Q: The target is a WGR domain-containing protein from Planctomycetia: MDDRLVVVFEAHHPDRDHHRWYEMAVGRDLFDHWMMTIRYGRIGQPGQQRRYTAVDPDALRAIIRAHLLRRLSAPRRIGCAYRLASCMCATELDLSWLPEDVIERFERSPLSGPER

The starting binder is a nanobody: QVQLVESGGGLVQAGGSLRLSCVVSGSFDRVLFSGWYRQAPGKQRELVAAINSHGDPNYVDSVKGRFTISKDNAKKTVYLQMNSLKPEDTADYFCNLLIRAGGLRMVWGQGTQVTVSS

Computed backbone of the complex, before any changes:
Amino acid sequence: MDDRLVVVFEAHHPDRDHHRWYEMAVGRDLFDHWMMTIRYGRIGQPGQQRRYTAVDPDALRAIIRAHLLRRLSAPRRIGCAYRLASCMCATELDLSWLPEDVIERFERSPLSGPER
Amino acid sequence: QVQLVESGGGLVQAGGSLRLSCVVSGSFDRVLFSGWYRQAPGKQRELVAAINSHGDPNYVDSVKGRFTISKDNAKKTVYLQMNSLKPEDTADYFCNLLIRAGGLRMVWGQGTQVTVSS
């Protein structure tokens, strides 16, 4: 099955030598249901993977929103913020899987690294 | 309307260098992500290098140490410096932006071919 949207976020702690990654992919499963696959972990360690499916795309959008909002809480939980690292979609319409207001918050996070 | 124009591709011998440029034109609020992707015949399009709005670069492992992404916000240009080119780098290279222009939009260039001969 082909991914319709793949988005990667990365978090890098400035005072500790660790680097976390979080990948979210949206596509169809074998039963033609919408599926979100997340993969995440620290660099140099085996990651974890979770899958969420829904027949109703709005139900999947709600799940996507909840997971991205959890990534926004990272500064309080892990001391560093996730930043968008890459984004690829099969069509421009597939970009609509991303909640625009939440994506904007990643770019405007108050715990962004210092400007150099 | 936002448009991307790539340049700098061509035929080069293994071990050589090329610098790709991606000039951005049109009206938009901000760029969230700039990237270079490549697609070889029979393969999926893959990320090569990206630079986010905070200036953090990211590279696929096969090009680390050889390729450098950079941007010049004043010239609205994204660059990919490609050194120590190998035949497996042969592909169409595409510039890509994730922008805000009324809403989120993903914009692609038409591509520029890079061919590395042995």
């Amino acid at each position: 099955m082909d991914d319709r949207l793949v988005v990667v976020f990365e978090a890098h702690h400035p005072d500790r030598d660790h680097h976390r990654w979080y990948e979210m992919a949206v596509g169809r499963d074998l039963f033609d249901h919408w599926m979100m696959t997340i993969r995440y972990g620290r660099i140099g360690q085996p990651g974890q993977q979770r899958r969420y499916t829904a027949v109703d795309p709005d139900a999947l959008r709600a799940i996507i929103r909840a997971h991205l909002l959890r990534r926004l809480s990272a500064p309080r939980r892990i001391g560093c913020a996730y930043r968008l690292a890459s984004c690829m979609c099969a069509t421009e319409l597939d970009l609509s899987w991303l909640p625009e207001d939440v994506i904007e918050r990643f770019e405007r996070s108050p715990l962004s690294g210092p400007e150099r | 309307q936002v448009q991307l124009v790539e340049s700098g591709g061509g035929l080069v011998q293994a071990g050589g260098s090329l610098r790709l440029s991606c000039v951005v034109s049109g009206s938009f609020d901000r760029v969230l992500f700039s990237g270079w992707y490549r697609q070889a015949p029979g393969k999926q399009r893959e990320l090569v290098a990206a630079i986010n709005s905070h200036g953090d670069p990211n590279y696929v492992d096969s090009v680390k140490g050889r390729f450098t992404i950079s941007k010049d916000n004043a010239k609205k240009t994204v660059y990919l410096q490609m050194n120590s080119l190998k035949p497996e780098d042969t592909a169409d290279y595409f510039c890509n932006l994730l922008i805000r222009a009324g809403g989120l939009r993903m914009v692609w260039g038409q591509g520029t071919q890079v061919t590395v001969s042995s």

Where do they meet?

A: The site combines a target strand, R83 to C89, with a helical region bearing hydrophobic L95 and I103 and acidic E92, E100, E104 and E107. Numbering runs sequentially along each chain, without an antibody scheme. All structures and binding changes here are computational predictions, not observations.

Q: The binder's N52, in CDR2, hydrogen-bonds to the backbone of target L84. Its L104, in CDR3, contacts target L95, L98 and E100. Is N52->G/L104->N deleterious?

A: Yes, severely, by prediction. The variant has no dependable pose. Losing either the hydrogen bond or the hydrophobic side chain could explain it.

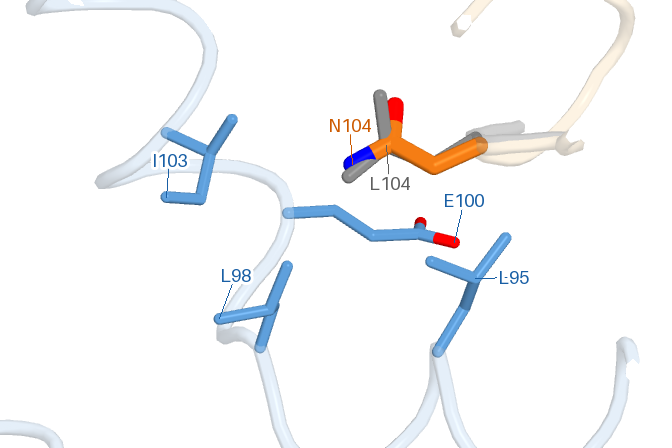
L104->N, with the old side chain gray, the new one orange, and target L95, L98, E100 and I103 blue. Each close-up shows one of several predicted models, with close polar atoms joined by dashes; a bond that most other predictions lack is treated as absent in the text.

Q: Does F28->Y/L104->F improve or spoil binding? The binder's F28, in CDR1, has no persistent contact.

A: It is predicted to improve it, and this becomes the working design. Y28 stays uninvolved, while F104 keeps leucine's contacts and adds target I103. The ring may fill that patch better, though this pair cannot establish it.

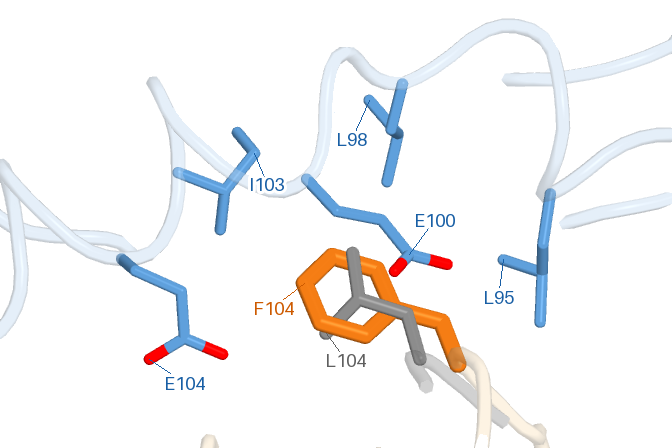
L104->F beside target L95, L98, E100 and I103.

Q: In CDR3, G102 grazes target E100, and F104 covers the hydrophobic patch. True or false: G102->Y/F104->T weakens binding.

A: True, as modelled, and the pose becomes uncertain. Threonine may be too small for the patch, or tyrosine may constrain the loop.

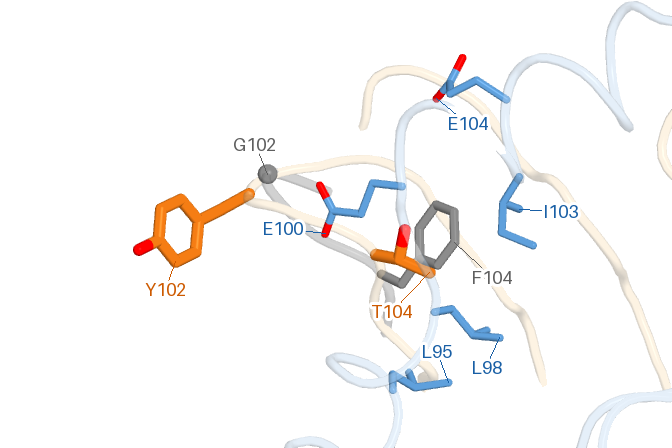
G102->Y/F104->T near target L95, E100 and I103.

Q: In CDR1, L32 rests on target E107. In CDR2, H54 packs against and hydrogen-bonds to target R83 and E107. Does L32->V/H54->Y make a weaker binder?

A: Yes, far weaker in the prediction. No reliable pose emerges, so the contacts cannot say which mutation is responsible.

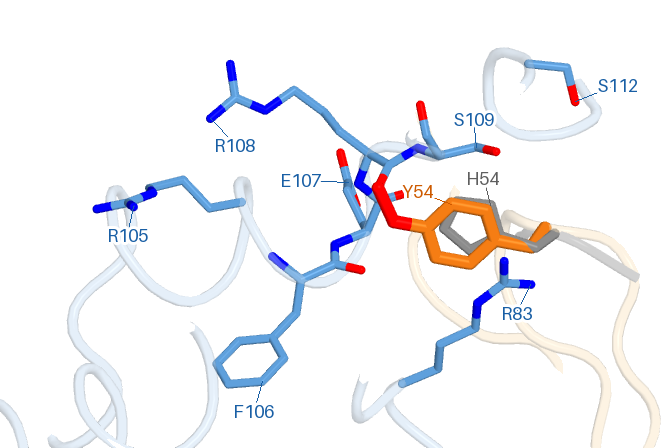
H54->Y near target R83, E107 and S109.

Q: CDR2's D56 brushes target R83, and CDR3's R100 forms a salt bridge with target E104. Tighter or looser after D56->H/R100->I?

A: Looser, the model says. H56 has no lasting contact, and I100 only packs on target E104. The lost charge pair is a plausible cause, though both mutations may contribute.

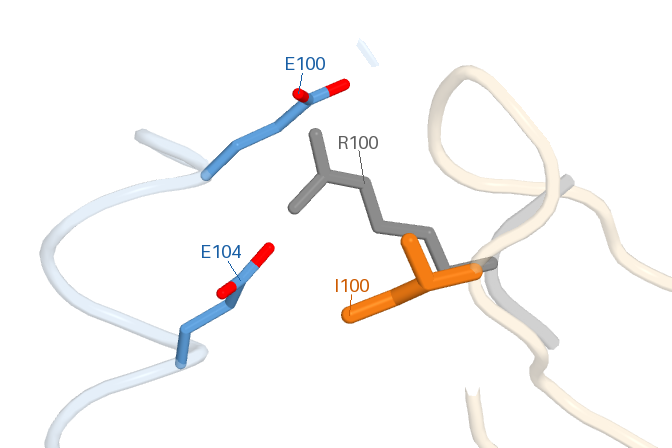
R100->I beside target E100 and E104.

Q: Is R100->K deleterious, at that same bridge to target E104?

A: No, it is predicted to be advantageous and is carried forward. Lysine bridges both target E100 and E104, so its compact charged tip probably sits better between them.

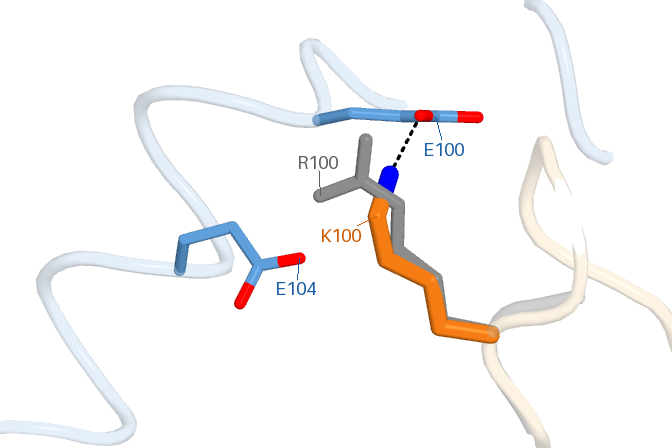
R100->K with target E100 and E104.

Q: The binder's L32 now lightly touches target L84, I103 and E107. Does L32->H improve or spoil binding?

A: It spoils predicted binding. Histidine packs on target E107 and hydrogen-bonds to E104, but the binder's K100 loses its bridge to that glutamate. The new bond may displace a more valuable one.

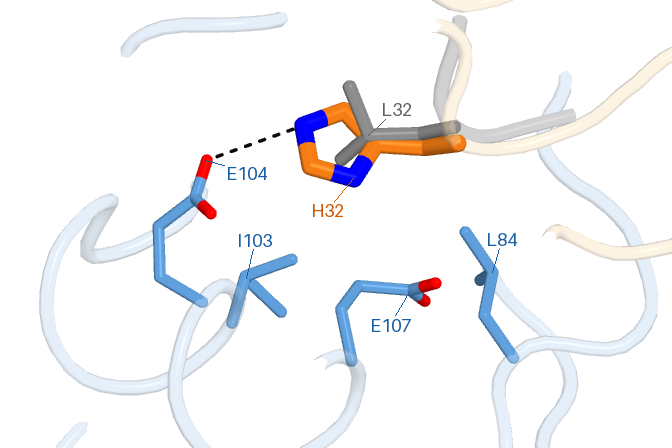
L32->H among target L84, I103, E104 and E107.

Q: A50, in CDR2, just reaches target A85. True or false: A50->V weakens binding.

A: True, and the computed loss is large. Valine's contact remains marginal, while the binder's F33 gains strand contacts and its framework W108 leaves target M88. Extra bulk may shift how the binder sits.

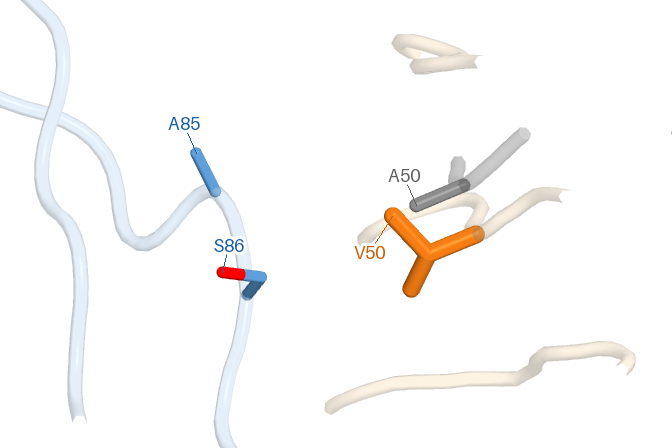
A50->V opposite target A85 and S86.

Q: The binder's H54 lies against target R83 and E107, hydrogen-bonding to the latter's backbone. Does H54->F make a weaker binder?

A: Stronger, in fact, by prediction, so it joins the working design. Phenylalanine keeps the packing without the hydrogen bond, suggesting that a nonpolar ring suits this spot. Tyrosine's earlier setback could reflect its hydroxyl or the accompanying L32->V.

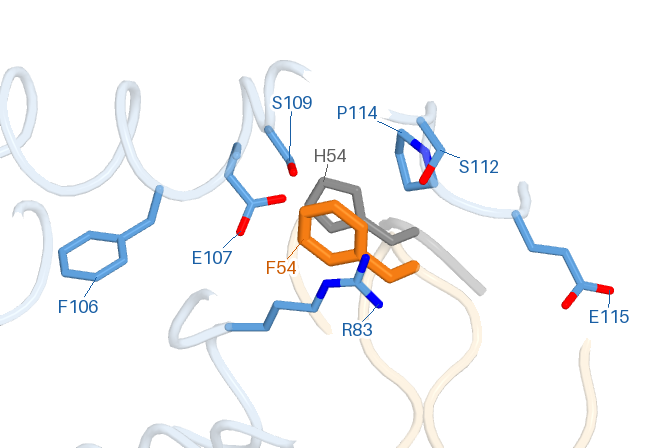
H54->F near target R83, E107 and S109.

Q: The binder's D56 now forms a salt bridge with target R83. Tighter or looser after D56->N?

A: Neither, really, as computed, so D56 stays. Asparagine only skims R83, while the binder's S53 and F54 gain contacts with target G113 to E115, which may compensate.

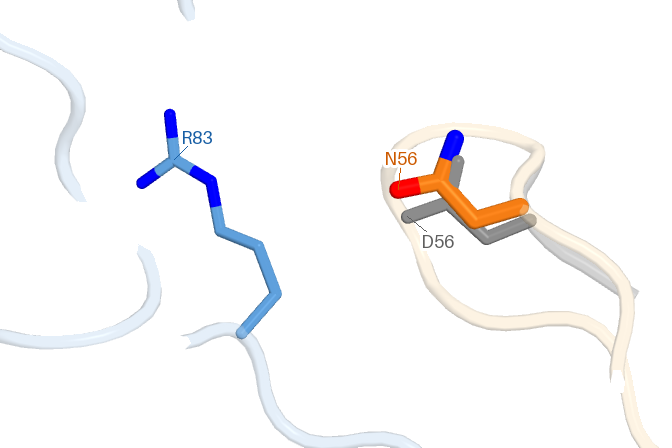
D56->N beside target R83.

Q: CDR1's F33 packs on target L84 and S86, and the binder's F104 on target E100, I103 and E104. Is F33->Y/F104->S deleterious?

A: Yes, the predicted damage is heavy, with no trustworthy pose. Small polar residues at 104 have repeatedly accompanied this result, though always alongside another mutation.

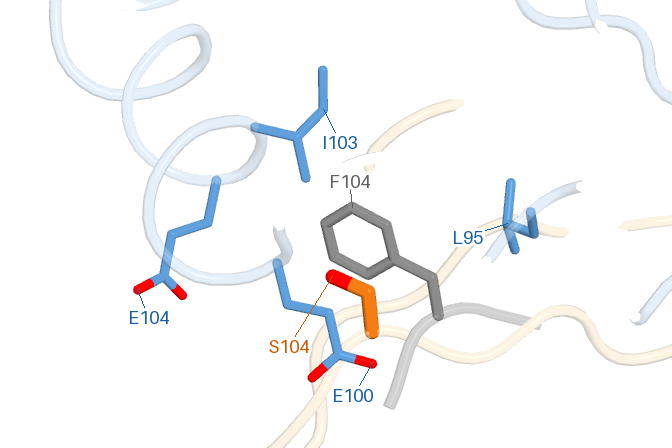
F104->S near target L95, E100, I103 and E104.

Q: S53, in CDR2, hydrogen-bonds to target E107. Does S53->Y improve or spoil binding?

A: It is expected to spoil it badly. Tyrosine hardly contacts E107, and a new bridge from the binder's R30 to that glutamate does not make up the loss. The longer side chain probably cannot place its hydroxyl where serine does.

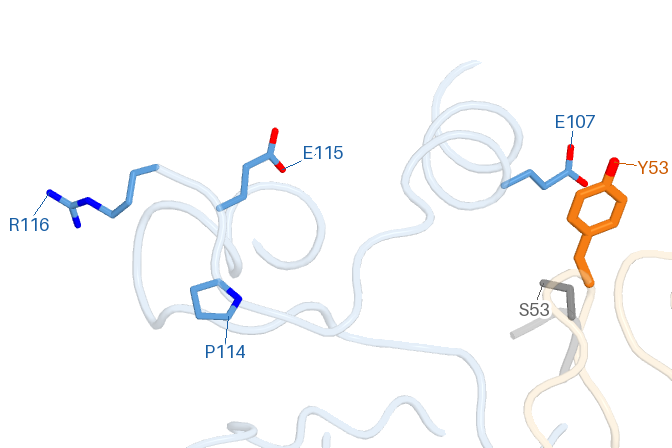
S53->Y near target E107, P114 and E115.

Q: G103, in CDR3, grazes target E100. True or false: G103->S weakens binding.

A: False; predicted binding barely shifts, and glycine stays. Serine makes the same faint contact, apparently tolerated but too short to add much.

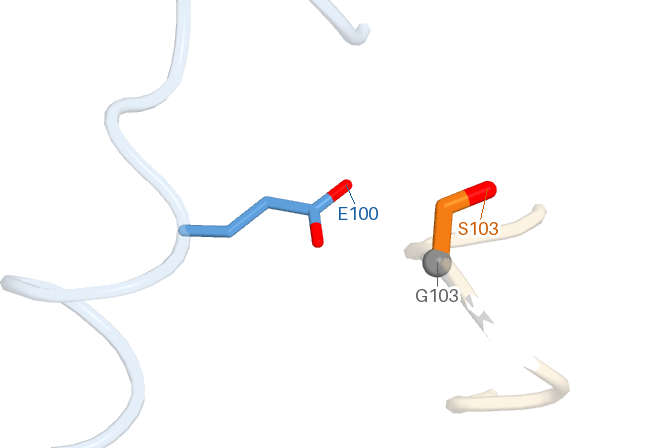
G103->S beside target E100.

Q: The binder's F104 packs on target E100, I103 and E104, and its backbone hydrogen-bonds to E100. Does reverting with F104->L make a weaker binder?

A: Yes, weaker in the model. Leucine touches target L98 and E100 but loses the other packing and the hydrogen bond. This single mutation supports the idea that the ring's broader coverage matters.

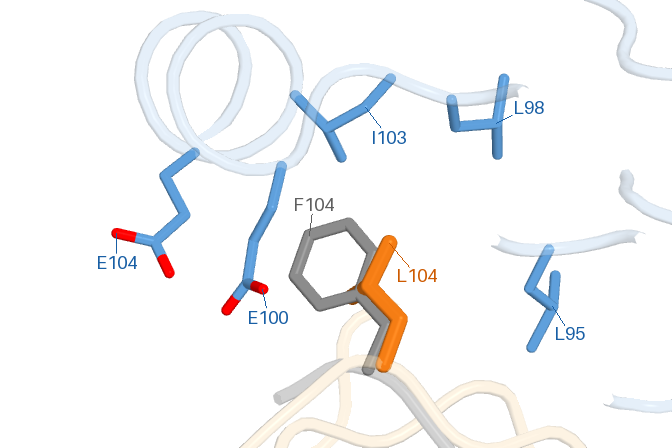
F104->L among target L95, L98, E100, I103 and E104.

Q: The binder's N52 still bonds to the backbone of target L84. Tighter or looser after N52->E?

A: Much looser, by prediction, with no settled pose. Asparagine's amide can donate a hydrogen bond to backbone, which neither glutamate's side chain nor the earlier glycine can replace. That may explain both results.

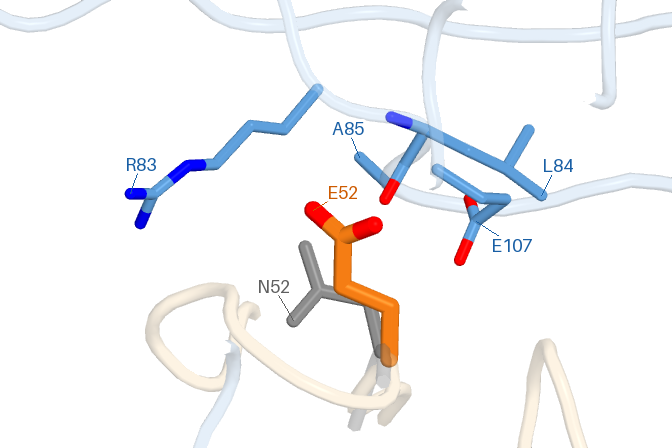
N52->E, laid onto the earlier design's pose, near target R83, L84 and A85.

Q: Is S53->D deleterious, where the binder's serine bonds to target E107?

A: Yes, strongly so in the calculation. Aspartate only brushes target E107 and R116, and the binder's R30 loses a bridge to target E104. As with tyrosine, the hydrogen bond disappears, and here charge repulsion probably adds to the cost.

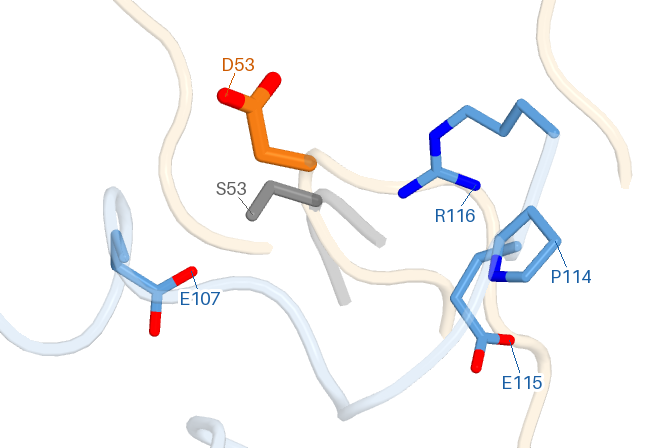
S53->D near target E107, E115 and R116.

Q: In CDR1, V31 has no regular contact, and F33 rests on target L84 and S86. Does V31->Q/F33->W improve or spoil binding?

A: It greatly spoils modelled binding. Q31 stays unengaged. W33 packs on target S86 and bonds to the A85 backbone, but the binder's W108 loses target M88. The larger ring may push the framework away, although Q31 cannot be excluded.

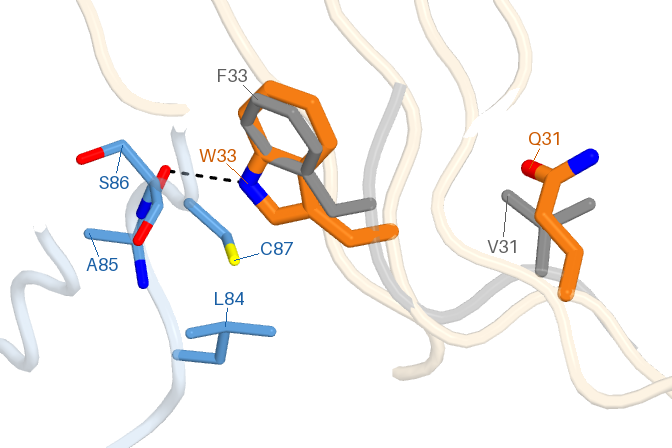
V31->Q/F33->W by target L84, A85, S86 and C87.

Q: With the binder's F33 on that strand and its G103 just reaching target E100, true or false: F33->V/G103->R weakens binding.

A: False, it is predicted to bind more strongly and becomes the working design. V33 packs on target L84, R103 forms a salt bridge with target E100, and the binder's L98 and M106 gain contacts with target C87 and M88, respectively. Closer seating, the new charge pair or both could be responsible.

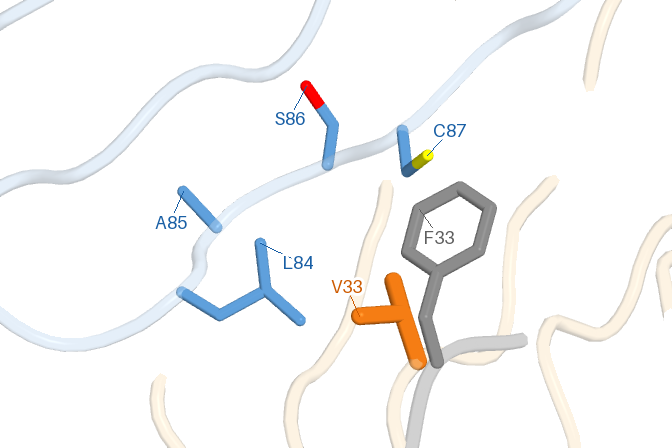
F33->V beside target L84, A85, S86 and C87.

Q: Which design is best overall?

A: That one, carrying F28->Y/F33->V/H54->F/R100->K/G103->R/L104->F. It has a confidently modelled interface and far better predicted binding than the start.

Its sequence is: QVQLVESGGGLVQAGGSLRLSCVVSGSYDRVLVSGWYRQAPGKQRELVAAINSFGDPNYVDSVKGRFTISKDNAKKTVYLQMNSLKPEDTADYFCNLLIKAGRFRMVWGQGTQVTVSS

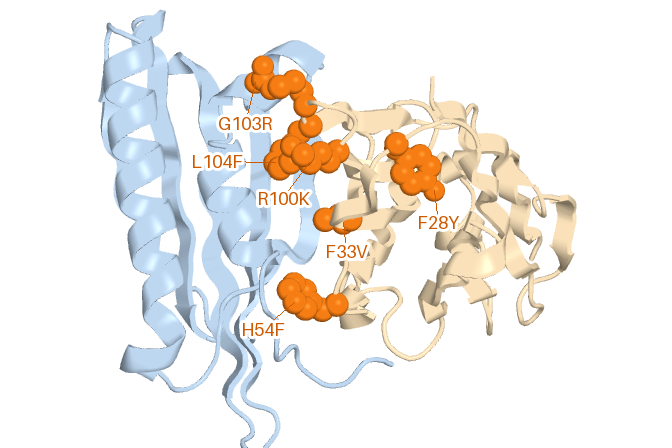
The final complex, with the target pale blue, the binder pale orange, and side chains that differ from the start as orange spheres.

Q: What does this target want from a binder?

A: The predictions favor positive charges facing its acidic residues: binder K100 at target E104 and, with less certain credit, R103 at E100. They favor phenylalanine at binder position 104, against target I103, and at 54, against target R83 and E107. Short polar side chains suit 52 and 53, with asparagine bonding to the target's L84 backbone and serine to its E107.

The binder's Y37, L98, M106 and W108 cover target C87 to C89, and its R105 pairs with target E92, though no variant tests them.

The predictions argue against extra bulk at binder position 50 and possibly 33, histidine at 32, acids at 52 or 53, tyrosine at 53, and shrinking 104. A new hydrogen bond is unlikely to help if it costs an established contact nearby.